# Shaping a nanobody against a ubiquitin-like domain

A glutamate at the end of a helix stood out in this site, drawing contacts from all three binding loops (CDRs) of the starting nanobody. It belonged to the target, a ubiquitin-like domain-containing protein from Archelosauria, and lay near strands rich in leucine and methionine.

Target sequence: MDTLRRSLSRWKRYHIKVHLADEDLMMPLTVKPRDTVMDLRAYLVREGVTSWKKTFYYNSRQLEEHETLKEANIQNGSVLLLVSNKR

Starting nanobody: ELQLVESGGGLVQAGGSLTVSCAASGDIIRFGRMGWSRQAPGKERELVAEINFLGRANYADTVKGRFTISRDNAKNTLYLQMNSLKPEDTAMYYCAAKGADPDTRGFNHWGQGTQVTVSG

In silico complex, binder last:
Amino acid sequence: MDTLRRSLSRWKRYHIKVHLADEDLMMPLTVKPRDTVMDLRAYLVREGVTSWKKTFYYNSRQLEEHETLKEANIQNGSVLLLVSNKR
Amino acid sequence: ELQLVESGGGLVQAGGSLTVSCAASGDIIRFGRMGWSRQAPGKERELVAEINFLGRANYADTVKGRFTISRDNAKNTLYLQMNSLKPEDTAMYYCAAKGADPDTRGFNHWGQGTQVTVSG
Repeated sequence: MDTLRRSLSRWKRYHIKVHLADEDLMMPLTVKPRDTVMDLRAYLVREGVTSWKKTFYYNSRQLEEHETLKEANIQNGSVLLLVSNKR
Repeated sequence: ELQLVESGGGLVQAGGSLTVSCAASGDIIRFGRMGWSRQAPGKERELVAEINFLGRANYADTVKGRFTISRDNAKNTLYLQMNSLKPEDTAMYYCAAKGADPDTRGFNHWGQGTQVTVSG
């Protein structure tokens, strides 16, 4: 059971959106349950979409960099908020 | 299945201007980055311009100041405005896109190209 479930989860993909709050834009992403918040940030930084200083939120909770999307209960169709710490 | 189709190529005199377009069969907001590459006969394909999701652009030194890339998400279209064209700009111009997927590293969607010929 666990071995098969781990194997199937390796292939699973979520189609999520990141709400870029400062830009008021919705950016679609294709991600994996085992991706960490840091993995998403690194991608967005690499693409010039964000900086290391913005904060991810999901369901009004600030996400920690090391947690996986699965641990954060993010799933297909989820919308994450990315917002600048500067007000 | 995303398709990218270029158009607008043709014959133009040196010093002239031309806009090439790239129509996408789906929403281009799914791409974190899009770009134009070109390949002249006997040369390797080279990146000409690229534009990220926020509209920030980078250009090859050989075209900077003369070419402008833009994306229109509402029309699902990528543009390359080419001004002050030179015979050296003669090439097949390819539209390219990169999926918004953390595992994808390079352009993984390509069009078939549109020919731009600049005569002196």

Every structure here was modelled, and every effect on binding came from a computed interface score rather than an experiment. Residues are numbered sequentially along each chain, not by an antibody scheme. Each round made substitutions in the baseline, the best nanobody so far.

## The three loops across the strands and helix

Round 1 made F53→V in CDR2, where the phenylalanine had rested on target residues L20, L25 and M27. The variant was predicted to bind about equally well, and the baseline was kept. Valine lost target L20 but still reached the other two, suggesting that a smaller hydrophobic side chain could cover enough of this patch.

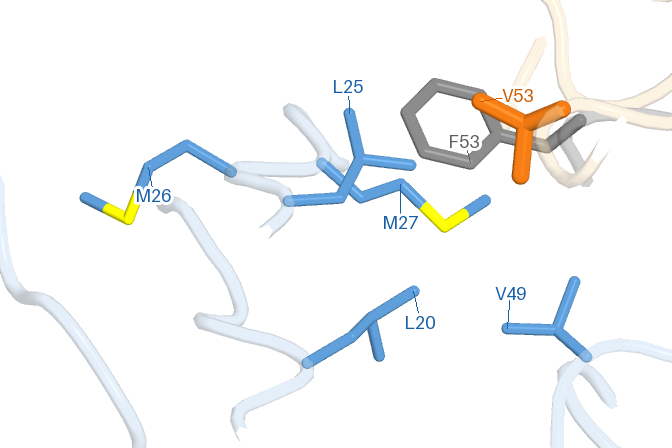
F53→V is shown with the old side chain in gray, the new one in orange, and target residues including L20, L25 and M27 in blue. Only one of the repeated predictions is pictured each time, with dashes for its possible hydrogen bonds; the description keeps to bonds found in a majority of the models.

Round 2 tried R33→M + L54→Q. In CDR1, R33 had formed a salt bridge with that helix glutamate, target E47, and a hydrogen bond to its backbone. In CDR2, L54 had lain against target E23 and V49. The pair was predicted to bind far worse. The nanobody could not be placed reliably, leaving no new contacts to interpret. Losing the charge, the hydrophobic contact or both may have been responsible.

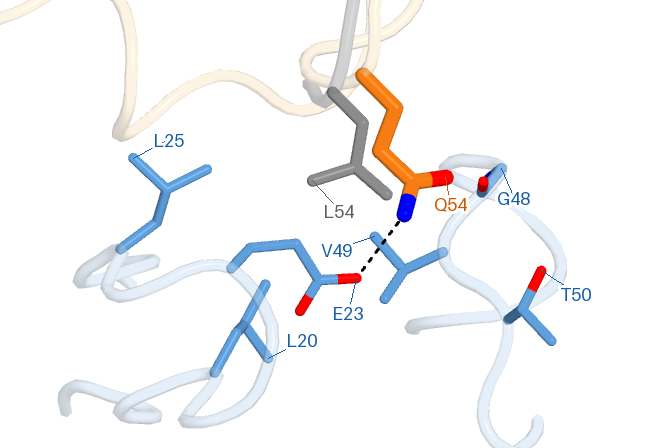
L54→Q is shown near target E23, L25 and V49.

Round 3 combined L54→A + R105→F, changing the leucine on target E23 and V49 and a CDR3 arginine near the like charge of target R46. The result was inferior by the score. Phenylalanine settled against target R46, while alanine only grazed target V49. Any relief from charge repulsion was apparently outweighed by the lost leucine packing.

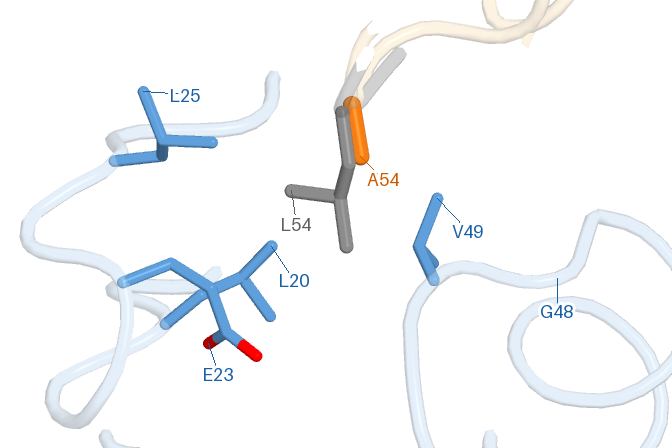
L54→A appears beside target E23, G48 and V49.

Round 4 introduced K98→G + P102→Y in CDR3. The lysine had paired with target E47 while lying near the positive target R46. The proline had touched target V31 and Y43, its backbone accepting a hydrogen bond from target R46. These substitutions were predicted to diminish binding greatly, and no dependable arrangement of the complex emerged. A missing salt bridge, a looser loop and an oversized ring were all possible causes.

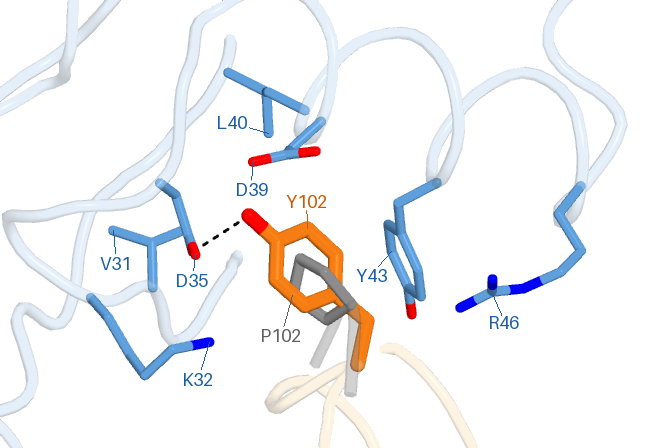
P102→Y is shown with target V31, D39, Y43 and R46.

## CDR2 and its neighbors at the end of the helix

Round 5 tested N52→H in CDR2, where asparagine had hydrogen-bonded to the backbone of target E47 and G48. This variant was predicted to bind worse. Histidine pressed against target E47 and kept that bond, but lost the one to target G48. Nanobody R33 shifted its hydrogen bond to the backbone of target R46, and nanobody F53 left target L25. The larger ring probably displaced its neighbors.

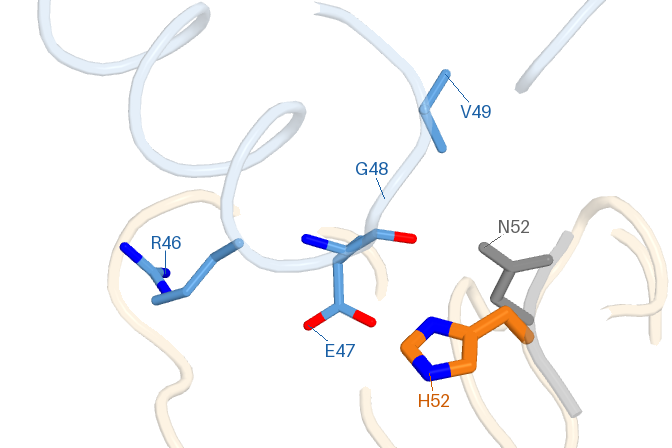
N52→H is shown alongside target R46, E47, G48 and V49.

In round 6, N52→F + L54→N replaced both that backbone-binding asparagine and the leucine on target E23 and V49. By the score, the design was inferior. Phenylalanine touched target E47 without a hydrogen bond, and nanobody R33 lost its bond to the same residue's backbone. The new asparagine bonded to the backbone of target G48 and met target V49, but seemingly could not make up for the losses.

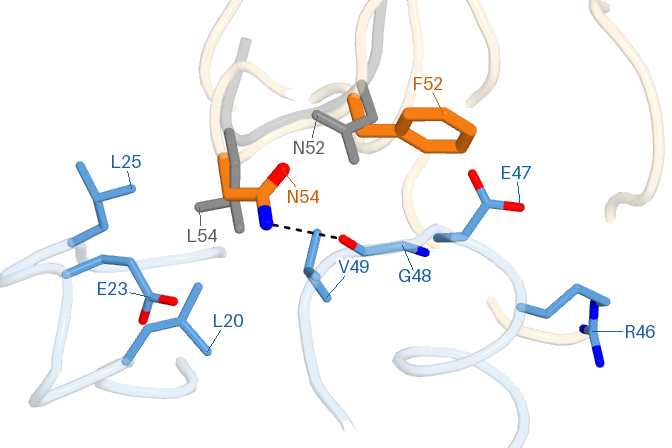
N52→F + L54→N appear with target E23, E47, G48 and V49.

Round 7 brought G32→S + A100→W. The CDR1 glycine had only brushed target M27, Y43 and E47. The CDR3 alanine had sat on target L29 and shared a backbone hydrogen bond with target T30. The combination was predicted to diminish binding.

Serine hydrogen-bonded to target E47, and tryptophan spread across target M27, P28, L29 and Y43. However, nanobody I29 lost target P28, nanobody P102 lost target V31, and nanobody R33 lost its bond to the target backbone. The bulky ring may have pushed the loops out of position, although neither substitution was tested alone.

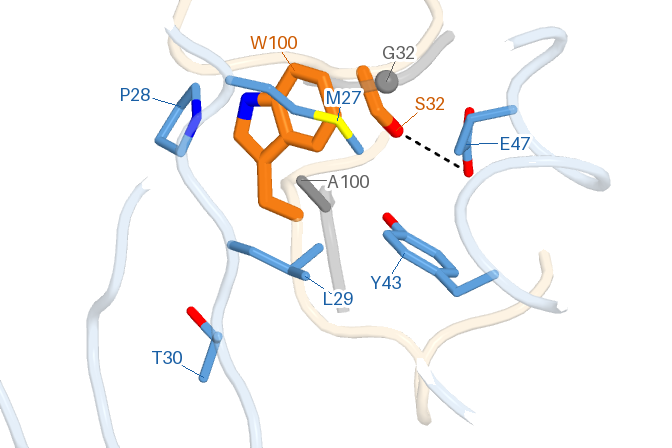
G32→S + A100→W are shown among target M27, L29, Y43 and E47.

Round 8 made L54→A by itself, shortening the side chain that had met target E23 and V49. It was predicted to bind worse. Alanine made only glancing contact with target L25 and V49, so leucine's reach appeared to matter. This substitution alone could have accounted for the result of round 3.

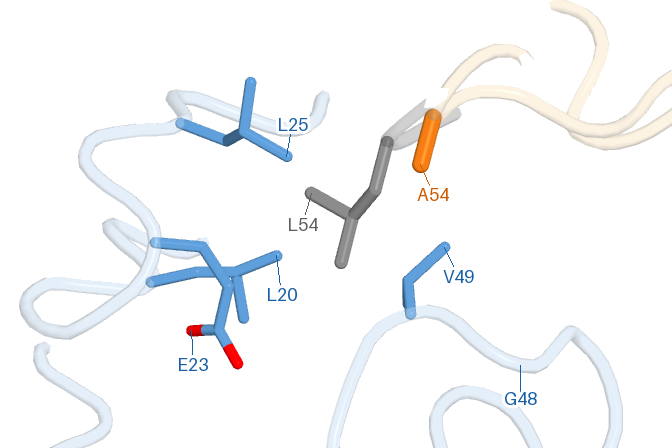
L54→A is shown near target E23, L25 and V49.

## CDR3 between strand and helix

Round 9 tried P102→W + D103→Y. The proline had contacted target V31, Y43 and R46, and the aspartate had formed a salt bridge with target K32 while near the negative target D35. This pair was inferior by the score. Tryptophan lay on target D39 and Y43, while tyrosine touched target V31 and hydrogen-bonded to target D35 and the K32 backbone. Elsewhere, nanobody K98 lost its salt bridge and nanobody I29 left target P28. Accommodating the rings probably cost more than their contacts returned.

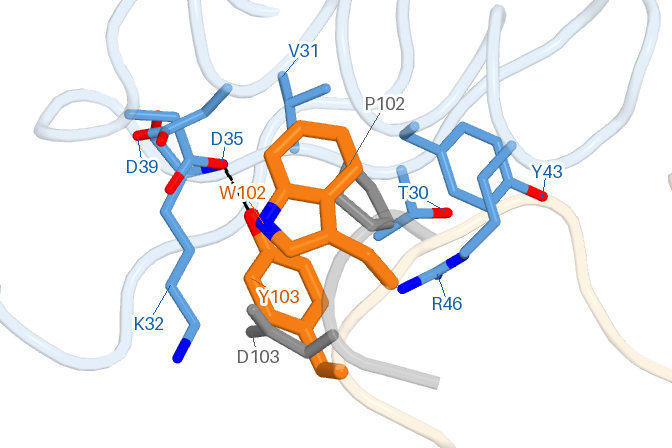
P102→W + D103→Y appear with target V31, K32, D35, D39 and Y43.

Round 10 made P102→I, again replacing the proline that had rested on target V31 and Y43 and bonded to target R46. The substitution was predicted to boost binding and entered the baseline. Isoleucine nestled among target L29, V31, D35, D39, L40 and Y43, and its backbone hydrogen-bonded to that of target T30. Nanobody D101 also gained a salt bridge with target R13.

Unlike proline, isoleucine has a backbone NH to donate. So do the tyrosine and tryptophan tried here in pairs, which suggested that its compact, branched shape also suited the pocket.

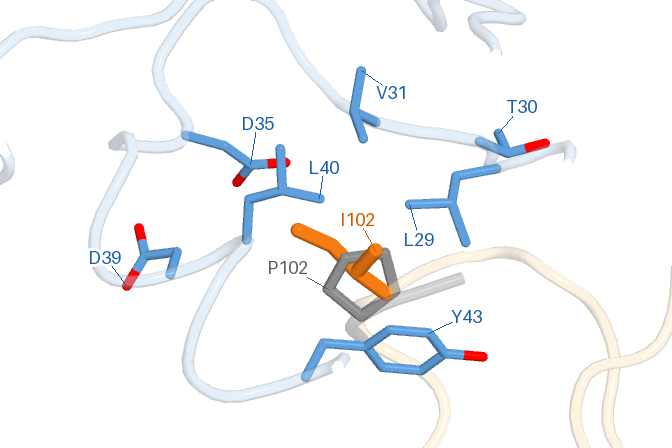
P102→I is shown among target L29, T30, V31, D39, L40 and Y43.

Round 11 applied L54→A + D101→T to this new baseline. The leucine had contacted target E23 and V49, and the aspartate had paired with target R13 while leaning on target T30. The variant was predicted to bind far worse. Threonine retained only target T30, alanine scarcely reached the target, and nanobody F53 lost target L20. The drop exceeded that of L54→A alone, hinting that the salt bridge mattered, though the baselines differed.

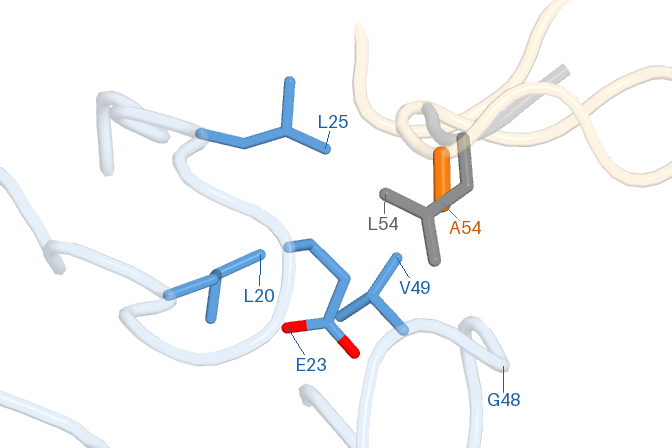
L54→A appears with target L20, E23, L25 and V49.

Round 12 paired N52→L + D101→Y. In this baseline the asparagine had bonded to the backbone of target E47, and the aspartate had engaged target R13 and T30. The substitutions were predicted to diminish binding. Leucine merely rested on target E47 and tyrosine on target T30, while nanobody R33, F53 and K98 each lost contact of some kind. Trading matched polar interactions for packing was the likely cost.

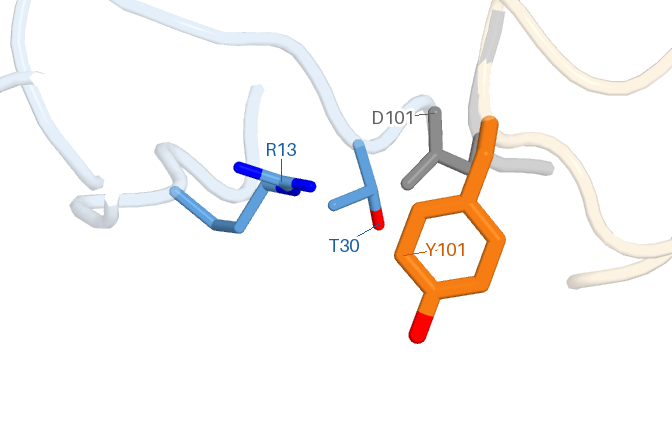
D101→Y is shown beside target R13 and T30.

## CDR1 and CDR3 around the helix face

Round 13 introduced G32→S + D103→S. The glycine had lightly touched target M27 and E47, and the aspartate had paired with target K32 close to the like-charged target D35. The design was superior by the score, and both serines were carried forward. Nanobody S32 hydrogen-bonded to target Y43 and E47, and the backbone of nanobody G99 gained a bond to target Y43. Nanobody S103 only skimmed target K32. The gain could have come from the new bonds, from less repulsion near target D35, or from both.

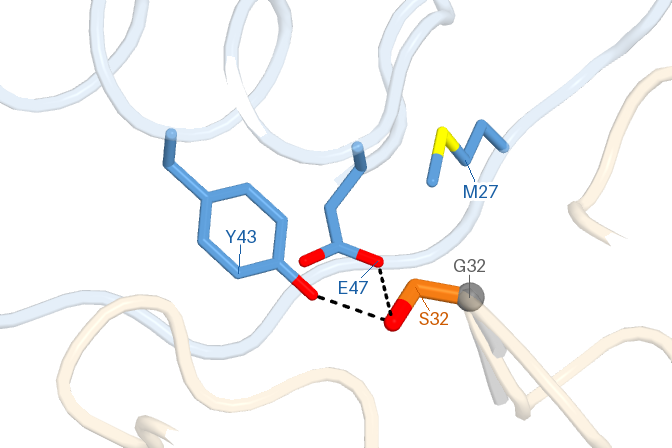
G32→S is shown with target M27, Y43 and E47.

Round 14 tested T104→V at a CDR3 position that had hardly touched target Y43. Predicted binding was essentially unchanged, and threonine stayed. Valine was just as peripheral, although nanobody R105 now met target R46. Exchanging a hydroxyl for a methyl probably mattered little at the edge of the interface.

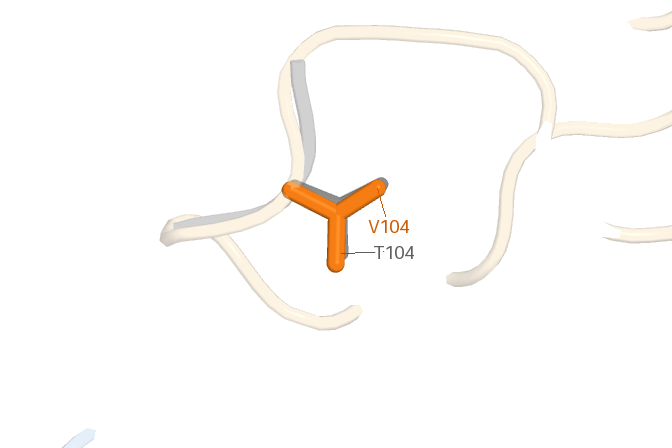
T104→V is shown with no target residue close enough to draw.

In round 15, S103→Y enlarged the serine that had skimmed target K32. The variant was predicted to bind worse. Tyrosine made the same contacts with target V31, K32 and D35 as in round 9, and nanobody K98 gained a bond to target Y43. Against this, nanobody D101 lost its salt bridge, G99 its backbone hydrogen bond and R33 its packing on target E47. A large ring here again seemed to gain local contacts at the expense of others.

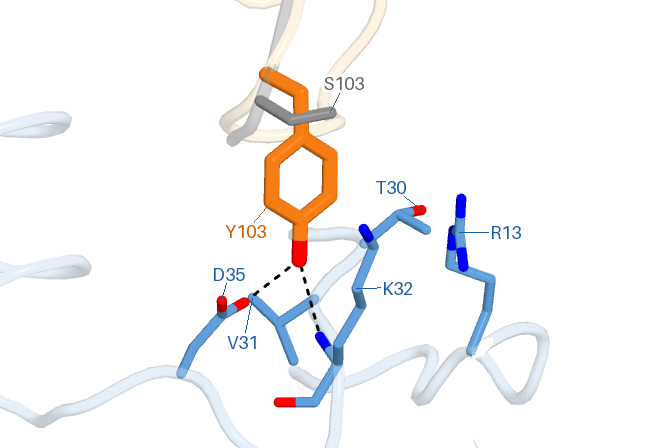
S103→Y appears near target R13, V31, K32 and D35.

Round 16 made G99→D in CDR3, where the glycine backbone had hydrogen-bonded to target Y43. This design was predicted to bind better and became the baseline. Aspartate kept the bond without adding a side-chain contact. The backbone of nanobody D101 gained a bond to target Y43, nanobody S103 bonded to target K32, and nanobody I102 lost target L29. The aspartate's own contacts did not explain the gain, but replacing a flexible glycine may have steadied the loop.

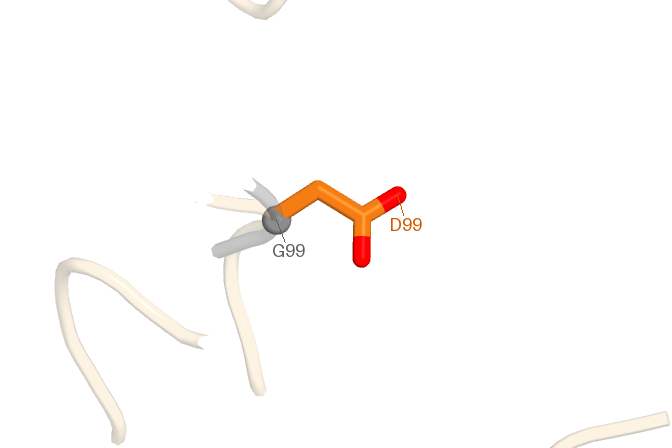
G99→D is shown with no target residue within drawing range.

Round 17 combined R33→N + D99→Y. The arginine had lain against target E47 in a salt bridge and bonded to the backbone of target R46, while the aspartate's backbone had bonded to target Y43. The result was far inferior by the score. Asparagine offered target E47 only a hydrogen bond, tyrosine barely reached target Y43, and nanobody S32 lost its bonds to both. New packing by nanobody F31 and F53 apparently could not replace this polar network, though either substitution might have disrupted it.

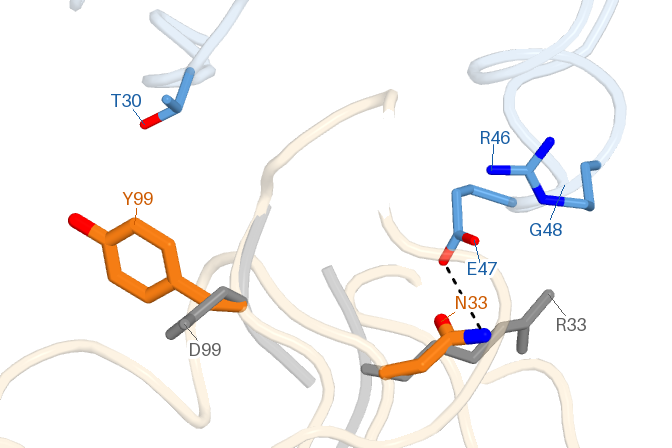
R33→N + D99→Y are shown with target T30, R46, E47 and G48.

## The whole interface

The best design came from round 16 and carried G32→S + G99→D + P102→I + D103→S. It was predicted to bind far better than the starting nanobody, and its interface was modelled with confidence.

Final nanobody: ELQLVESGGGLVQAGGSLTVSCAASGDIIRFSRMGWSRQAPGKERELVAEINFLGRANYADTVKGRFTISRDNAKNTLYLQMNSLKPEDTAMYYCAAKDADISTRGFNHWGQGTQVTVSG

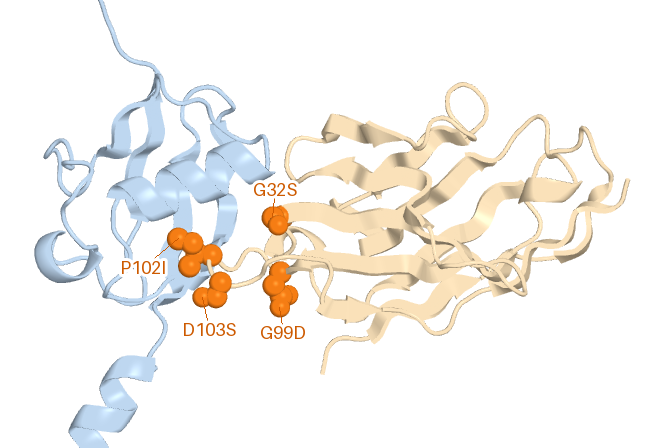
The final complex is shown with the target in pale blue, the nanobody in pale orange, and side chains that differ from the start as orange spheres.

The predictions favored a polar network around target Y43 and E47. On the nanobody, this meant positive side chains at 33 and 98, a small hydroxyl at 32, and asparagine at 52 to meet the target backbone. Evidence for the first three positions came only from paired substitutions. Nearby, the target's hydrophobic surface suited leucine at nanobody position 54 and accepted phenylalanine or valine at 53.

In CDR3, the predictions favored isoleucine at 102 between the target's strand and helix, backbone pairing with target T30, and aspartate over glycine at 99. The best design also kept a small alanine at 100, aspartate at 101 and serine at 103. Changes to avoid included shortening nanobody L54, replacing N52 with larger residues, and removing the charges facing target E47. Every variant with a new aromatic ring at nanobody positions 99 to 103 was predicted to bind worse, even when the ring itself gained contacts.